Substitutions in a nanobody against a cupin domain protein

The target is a cupin type-2 domain-containing protein from Actinomycetes, possibly just one domain of it.

Target sequence: MEDMNIPVNSPDTFGPADNESTAGMSTVRVLADAPAANPDRNVPAVSRLFQGDHANIIAFNFLPGQQLQDHKAAHPIIVQALRGTLDFTCGDETVRLEPGVAVHLPAYVIHRVDCPEDASADGNVLMLTMLTAEKV

Starting nanobody (VHH, 119 residues): EVQLVESGGGLVQPGGSLTLSCAASGFTVSSYSMAWYRQAPGKKRELVAGIWSNGRTYYMDSVKGRFTISRDNAKNSVYLQMNSLRAEDTAVYYCAAVDDKGVPPKRYWGQGTLVTVSS

This is the structural model for those sequences.
């Protein structure tokens, strides 16, 4: 297996953040600010919503049949589907993501996300939290 | 440099057929998701049909069963076969290439070709 050919994502992979943290509380309205779905390609729409203290929030919007093929993150991640249905695969295990399910991965663990053909045609929103620094 | 050149537009009677062509240069059509859009006077540009880089085709409901998209990798071209044309199909048709690797996605547009469906 040639892990060296697998893309590695960092927060900068997703472009500039829409908002950055302040000294106080920051509010991120992930469903309201998620990008519109992009039907004219096989990858989901993506937007970097928030660059915060030790965390970044990225939203994806999937249509049925869209996918993020095998990739890894340079940071630990937490992923959850806020709306709709997605399949999250790591190694031989696939977890169905629906609201209420969260998955954690350490940095550099290969994974993929697939939007099943029977998922919502109106869009399926994944919230990715990248933990850009981790206290042990 | 990415370039897209549409051709094949024209005047056609209702119920008629027309084939649009999109010749690409500066990239390989199989490496991009390719799509046809159209824009009628006074309306926003709307997606019509496309073929993803992986070969999967899709059609908007308004054209399903009447239009067929195809890709010819040897000619680096994409085609839209339009059958059973109706007056509401009158629009400028644009070929688009979508870079699936970009964030945000980058679209490249051709100049458009006019299709008029009229008695």
């Amino acid at each position: 297996m040639e892990d060296m050919n697998i893309p590695v994502n960092s927060p900068d992979t997703f472009g500039p953040a829409d908002n950055e943290s302040t000294a106080g509380m920051s509010t991120v309205r992930v469903l309201a600010d998620a990008p519109a779905a992009n039907p004219d390609r096989n990858v989901p729409a993506v937007s970097r919503l928030f660059q915060g203290d030790h965390a970044n929030i990225i939203a994806f919007n999937f249509l049925p049949g869209q996918q993020l093929q095998d990739h890894k993150a340079a940071h630990p991640i937490i992923v959850q589907a806020l709306r709709g249905t997605l399949d999250f695969t790591c190694g031989d295990e696939t977890v169905r993501l629906e609201p209420g399910v969260a998955v954690h991965l350490p940095a550099y663990v290969i994974h993929r996300v697939d939007c099943p053909e029977d998922a919502s045609a109106d869009g399926n929103v994944l919230m990715l939290t990248m933990l850009t620094a981790e206290k042990v | 440099e990415v370039q897209l050149v549409e051709s094949g537009g024209g005047l056609v009677q209702p119920g008629g057929s027309l084939t649009l062509s999109c010749a690409a240069s500066g990239f390989t059509v199989s490496s991009y998701s390719m799509a046809w859009y159209r824009q009628a006077p006074g309306k926003k540009r709307e997606l019509v049909a496309g073929i993803w880089s992986n070969g999967r085709t899709y059609y908007m409901d308004s054209v399903k069963g009447r239009f067929t998209i195809s890709r010819d990798n040897a000619k680096n071209s994409v085609y839209l076969q339009m059958n059973s044309l109706r007056a509401e199909d009158t629009a400028v048709y644009y070929c688009a290439a979508v870079d699936d690797k970009g964030v945000p996605p980058k679209r490249y547009w051709g100049q458009g070709t006019l299709v008029t469906v009229s008695s």

The site centres on a target loop running through P39, D40, R41, N42 and V43, which puts opposite charges side by side. The nanobody meets it with its framework and all three binding loops (CDRs), while CDR3 also reaches the target's hydrophobic F14 and V46. Numbering is sequential along each chain, and residues belong to the binder unless assigned to the target.

Every structure and every effect on binding here is a computational call from a prediction model, not a measurement. Each mutant is built on the best design so far, the working design, and compared with it.

1. Q: W52 in CDR2 hydrogen-bonds to the backbone of target P39 and R41 and lies against target R41, N42, G65 and Q66. R107 in CDR3 forms a salt bridge with target D40. How does W52->M + R107->T look for binding? A: Poor; predicted binding deteriorates sharply, and the model cannot place the nanobody reliably. Methionine lacks tryptophan's broad ring and hydrogen-bond donor, and threonine has no charge, so either loss could be responsible. We keep the starting design.

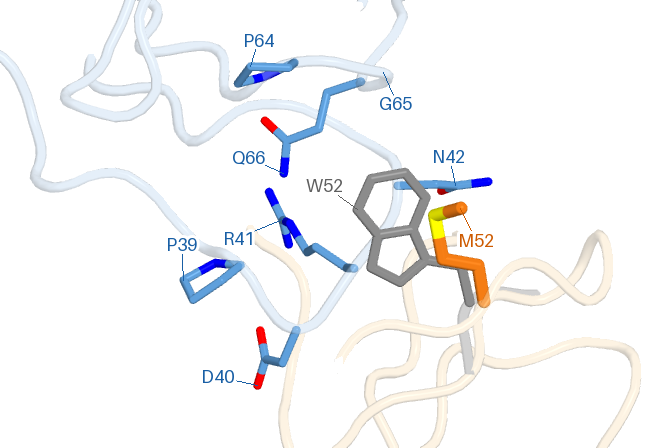
W52->M laid onto the earlier pose near target P39, R41 and N42, with the old side chain gray, the new one orange and target residues blue. Only one of the repeated predictions is pictured each time, with dashes for its possible hydrogen bonds; the discussion ignores those that don't recur across predictions.

2. Q: S53 in CDR2 hydrogen-bonds to target N42, while P104 in CDR3 has no lasting contact. Which better describes S53->T + P104->F: a stronger binder than the working design, or a weaker one? A: A stronger binder, by prediction, and it becomes the working design. F104 settles against target F14 and V46, while T53 only grazes target N42. The backbones of D99 and G102 gain hydrogen bonds to target R41, though D100 leaves target V43. Covering a hydrophobic patch with an aromatic ring is a plausible gain, but the two substitutions are not tested apart.

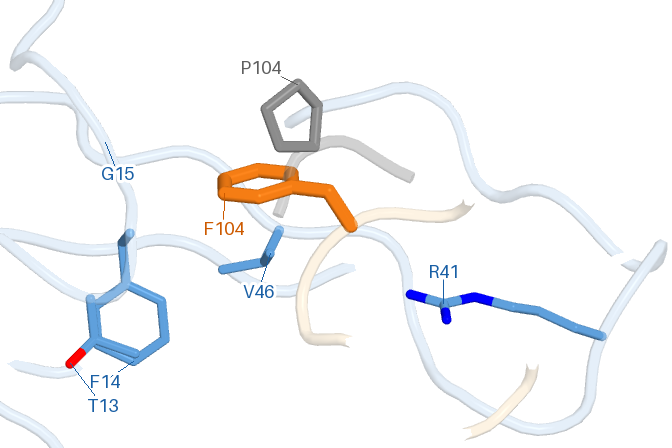
P104->F with target T13, F14 and V46.

3. Q: W52 still lies along the central target loop, and in CDR3 both D100 and the backbone of G102 contact target R41. Is W52->F + D100->S + G102->Y predicted to strengthen or weaken binding? A: To weaken it greatly, so the mutant is dropped. No dependable pose emerges. Phenylalanine is aromatic but smaller than tryptophan and lacks its ring NH, which may matter, although the CDR3 substitutions could contribute too.

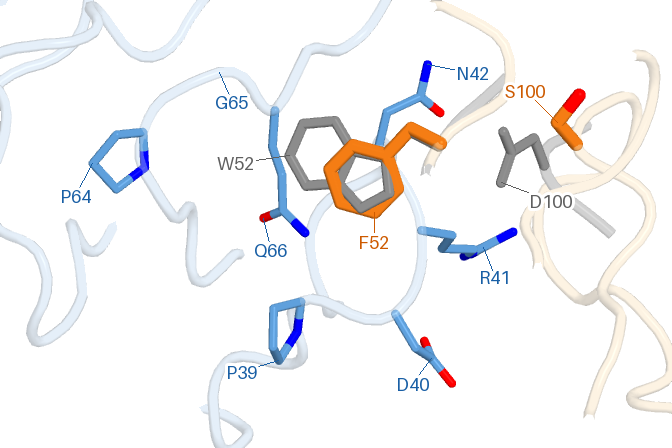
W52->F + D100->S laid onto the earlier pose, with target P39, R41 and N42.

4. Q: V98 in CDR3 rests against target D40 and R41, and R107 pairs with target D40. How does V98->I + R107->D look? A: Promising: predicted binding improves, and both substitutions carry forward. D107 forms a salt bridge with target R41, which I98 only brushes. The nanobody shifts, giving up contacts from S33, Y37 and L47 while gaining hydrogen bonds from T53 to target Q67 and from N54 to the backbone of target G65. The charge reversal is probably accommodated because the target loop offers a partner of either sign.

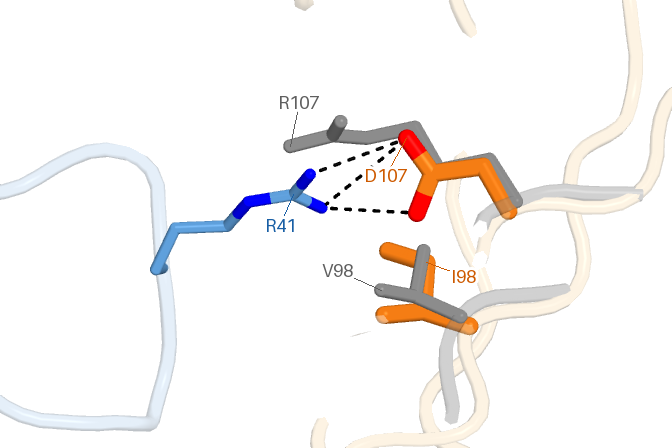
V98->I + R107->D beside target R41, with the old binder laid onto the new pose.

5. Q: In CDR2, W52 now leans on target N42, and N54 hydrogen-bonds to target N42 and G65. R56 bonds to the backbone of target P64 and pairs with target E117. Is W52->Q + N54->S + R56->W a stronger binder or a weaker one? A: A far weaker one is predicted, and the working design stands. With no trustworthy pose, we can only suspect the combined cost of removing the ring at 52, shortening a polar side chain and losing a charge.

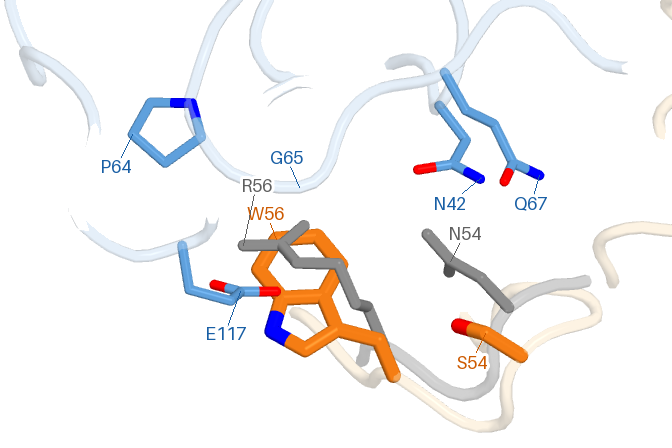
N54->S + R56->W laid onto the earlier pose, with target N42, P64, G65 and E117.

6. Q: Y58 in CDR2 only skims target P39 and D40. In CDR3, K101 lightly touches target N5, P7 and Q69, as G102 does target P7 and V43. Should Y58->R + K101->R + G102->Y strengthen or weaken binding? A: It is predicted to strengthen it, giving a new working design. R58 lies against target P39 and forms a salt bridge with target D40, R101 hydrogen-bonds to the backbone of target N5, and Y102 rests on target P7. W52 also gains contact with target D40 and R41. The benefit may come from pairing both loop charges, from setting a ring against proline, or from arginine's reach, and we cannot divide the credit.

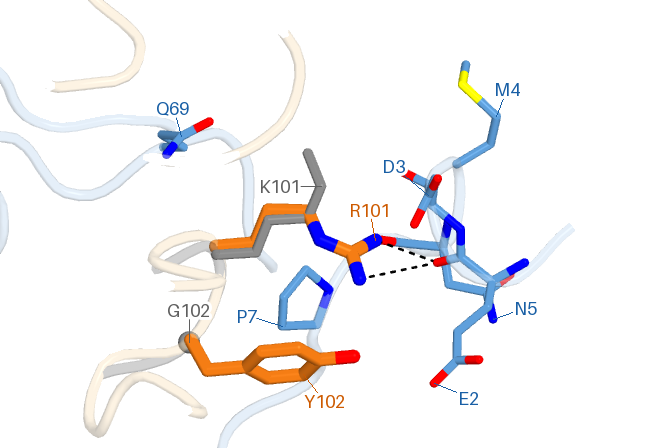
K101->R + G102->Y with target N5, P7 and Q69.

7. Q: R101 bonds to the backbone of target N5, and V103 in CDR3 nestles among target F14, V46 and L68. What is the outlook for R101->M + V103->Q? A: Poor; computed binding falls steeply, and neither substitution is kept. The model finds no convincing arrangement. Methionine's side chain cannot donate a hydrogen bond, and polar glutamine probably suits those hydrophobic neighbours badly.

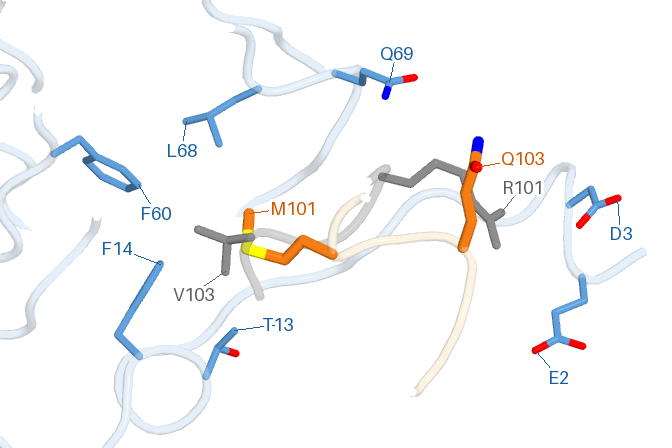
R101->M + V103->Q laid onto the earlier pose, with target F14, L68 and Q69.

8. Q: R58 contacts target P39 and pairs with target D40, while I98 hardly reaches target R41. Which describes R58->Y + I98->T, stronger or weaker? A: Much weaker, in the prediction, so we set it aside. Y58 merely grazes target D40, and T98 remains marginal. W52 loses target R41 and D100 loses its hydrogen bonds to target Q69, although T53 gains one there and D100 meets target V43. The missing salt bridge is the natural suspect, but a polar residue at 98 might also unsettle CDR3.

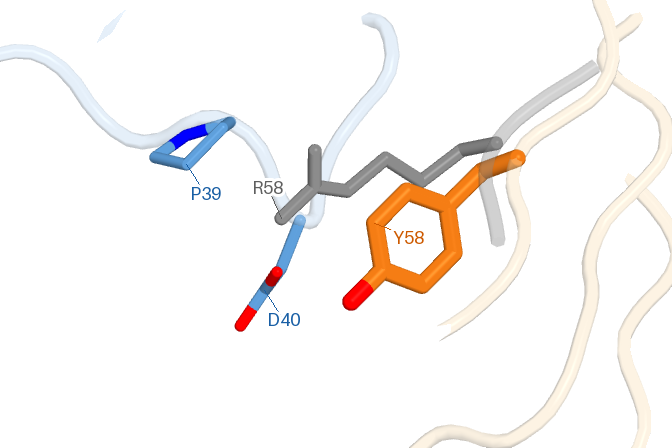
R58->Y with target P39 and D40.

9. Q: W52 covers target D40, R41 and N42, N54 engages target G65 and Q67, and R101 holds the backbone of target N5. Is W52->E + N54->W + R101->I expected to strengthen or weaken binding? A: To weaken it severely, leaving the working design unchanged. The pose is too uncertain to read. Glutamate may be repelled by target D40, tryptophan may crowd position 54, and isoleucine cannot replace arginine's hydrogen bond.

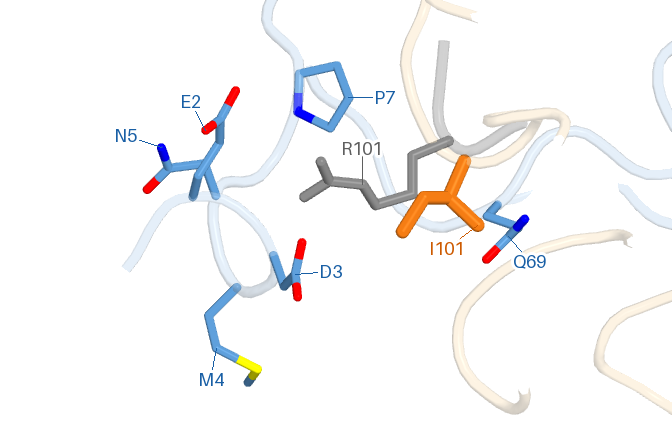
R101->I laid onto the earlier pose, with target N5, P7 and Q69.

10. Q: Y32 in CDR1 has no consistent partner, R101 bonds to target N5, and F104 sits on target F14 and V46. How does Y32->R + R101->N + F104->I look? A: Poor; predicted binding drops a long way, and the mutant is discarded. No binding mode is reliable. Asparagine may be too short to stand in for arginine, and isoleucine may cover less of the patch than a flat ring. The part played by R32 is unknown.

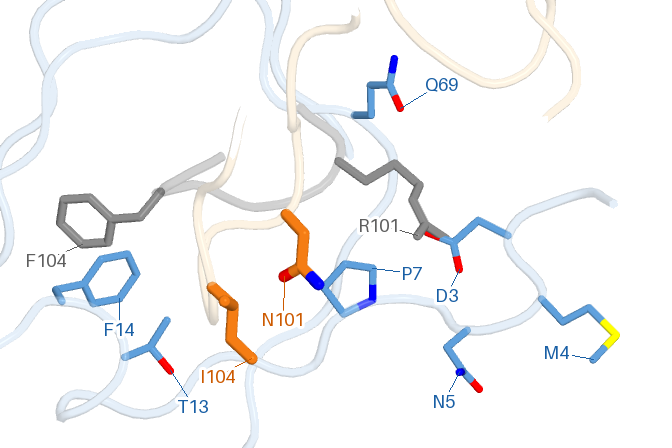
R101->N + F104->I with target N5, P7 and F14.

11. Q: I98 brushes target R41, R101 reaches target N5, and V103 contacts target F14, V46 and L68. Does I98->E + R101->Q + V103->E make a stronger binder or a weaker one? A: A far weaker one, as modelled, and it is not retained. Its placement is unresolved. Burying glutamate at 103 would probably be costly, since a charge must shed water to enter a hydrophobic patch, but the other substitutions may share the blame.

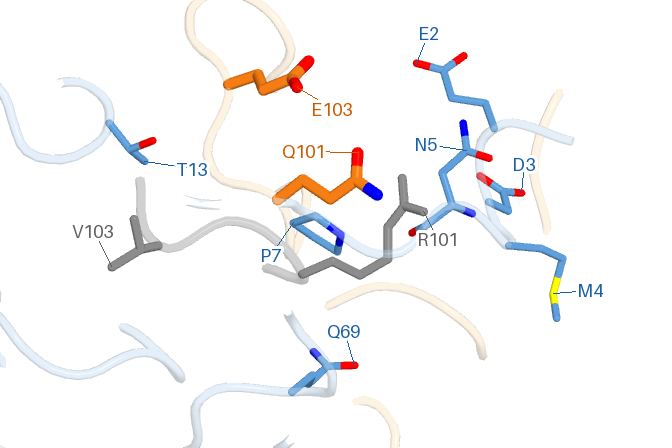
R101->Q + V103->E laid onto the earlier pose, with target N5, P7 and T13.

12. Q: R101 bonds to target N5, F104 covers target F14 and V46, and D107 pairs with target R41. Is R101->K + F104->P + D107->R, which restores three starting residues, predicted to strengthen or weaken binding? A: To weaken it greatly, so the working design stays. K101 has no regular contact, P104 scarcely reaches target F14, and R107 pairs with target D40 again. The pose shifts, recovering the early contacts of S33, Y37 and L47 but losing CDR2 hydrogen bonds to target G65 and Q67. The recovered contacts apparently do not repay those surrendered.

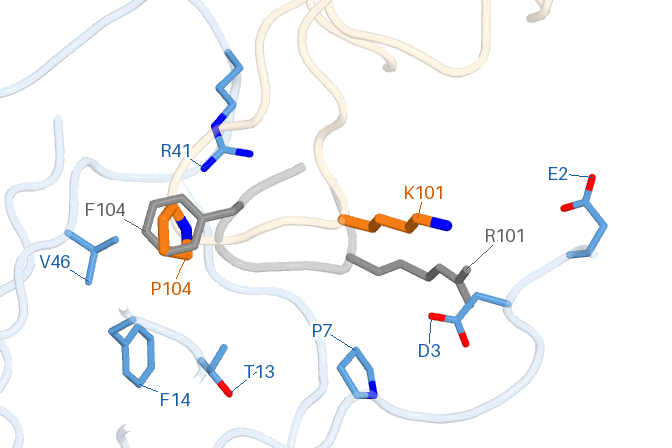
R101->K + F104->P with target P7, F14 and V46.

13. Q: R101 and Y102 engage target N5 and P7, respectively. How does R101->K + Y102->I look for binding? A: Poor, with a large predicted loss, and we keep neither. The model settles on no clear pose. Positive charge and hydrophobic character both survive, which suggests that something more specific matters: arginine's forked hydrogen-bonding group, tyrosine's ring, or both.

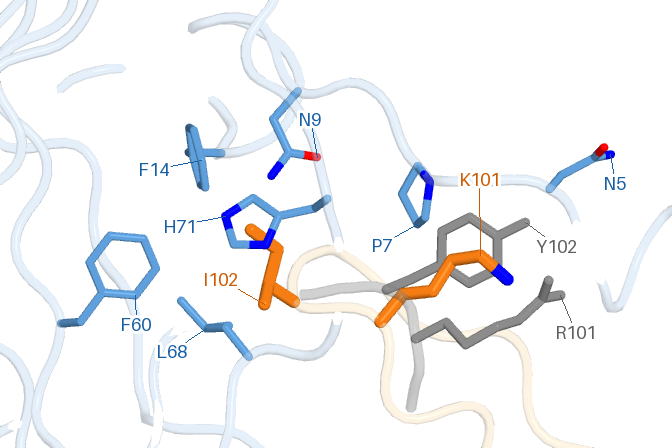
R101->K + Y102->I laid onto the earlier pose, with target N5, P7 and F14.

14. Q: D100 hydrogen-bonds to target N42 and Q69, and F104 lies against target F14 and V46. Which fits D100->S + F104->I, stronger or weaker? A: Much weaker, by computation, and it goes no further. There is no dependable structure to inspect. Serine may fall short of aspartate's partners, and isoleucine may fit the patch less well. Each appears in an earlier unfavorable mutant, but never alone.

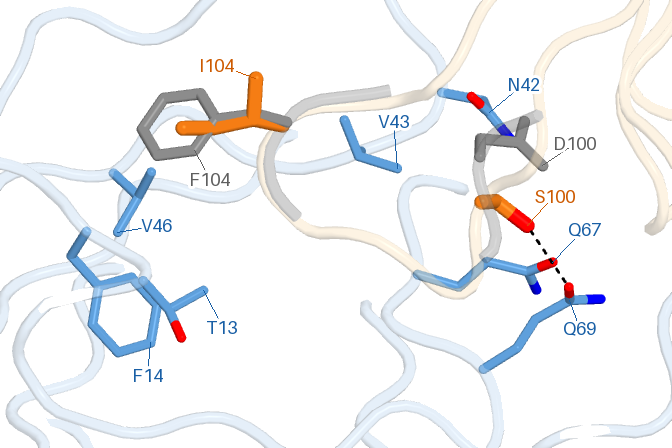
D100->S + F104->I with target F14, N42, V46 and Q69.

15. Q: Y32 makes no persistent contact, and Y102 rests on target P7. Should Y32->F + Y102->R strengthen or weaken binding? A: It is predicted to weaken it, though less drastically than the previous mutant, and is not adopted. F32 still has no steady partner, and R102 keeps contact with target P7. However, R101 loses its hydrogen bond to target N5, and R56 loses those to target N42 and G65. A ring at 102 may steady its neighbour, but the local contacts do not explain the CDR2 losses.

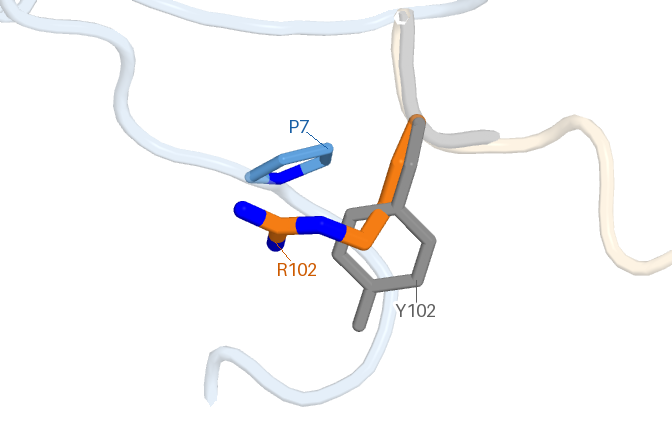
Y102->R with target P7.

16. Q: W52 spans target D40, R41 and N42, D100 bonds to target N42 and Q69, and R101 bonds to target N5. How does W52->R + D100->E + R101->K look? A: Poor; predicted binding deteriorates heavily, and the working design is retained. The nanobody cannot be positioned with confidence. Arginine at 52 replaces a ring with a positive charge near target R41, and the other substitutions, though they preserve charge, may misplace hydrogen bonds.

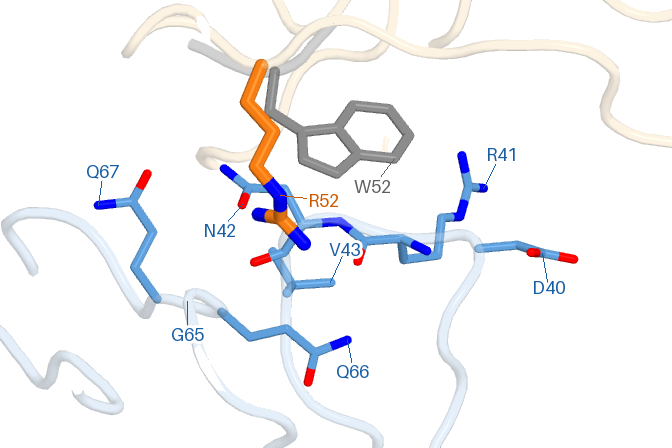
W52->R laid onto the earlier pose, with target D40, R41 and N42.

The best design overall is mutant 6, which carries S53->T + Y58->R + V98->I + K101->R + G102->Y + P104->F + R107->D. It is predicted to bind far better than the start, with a confidently modelled interface.

Final sequence: EVQLVESGGGLVQPGGSLTLSCAASGFTVSSYSMAWYRQAPGKKRELVAGIWTNGRTRYMDSVKGRFTISRDNAKNSVYLQMNSLRAEDTAVYYCAAIDDRYVFPKDYWGQGTLVTVSS

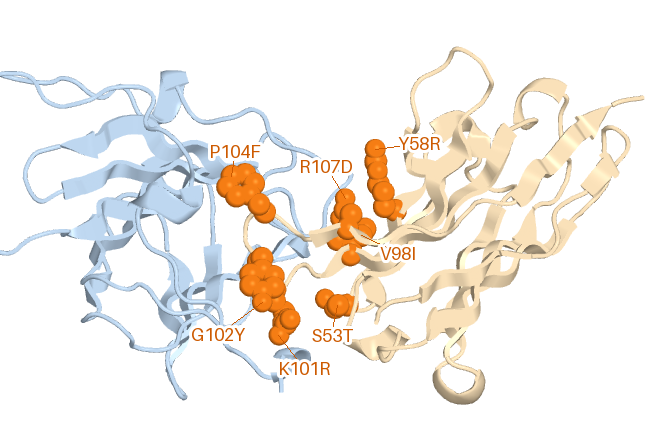
The whole final complex, with the target pale blue, the binder pale orange and the side chains that differ from the start as orange spheres.

So what does this target want? Since every mutant combines substitutions, the preferences at single positions are inferences. At the central loop, the predictions favor a partner for each charge, R58 for target D40 and D107 for target R41, with the broad ring of W52 lying alongside. Around these they favor polar side chains at 53, 54, 56 and 100, which share hydrogen bonds with target N42, G65, Q67 and Q69. In CDR3 they favor arginine at 101 for the backbone of target N5, tyrosine at 102 on target P7, and hydrophobic V103 and aromatic F104 on target F14 and V46.

The predictions disfavor mutants that replace W52, put a polar or charged residue at 103, or remove the ring at 102 or 104. They also warn against assuming that the same charge will do the same job: once R101 is in place, every mutant that replaces it is predicted to bind far worse, including those with lysine.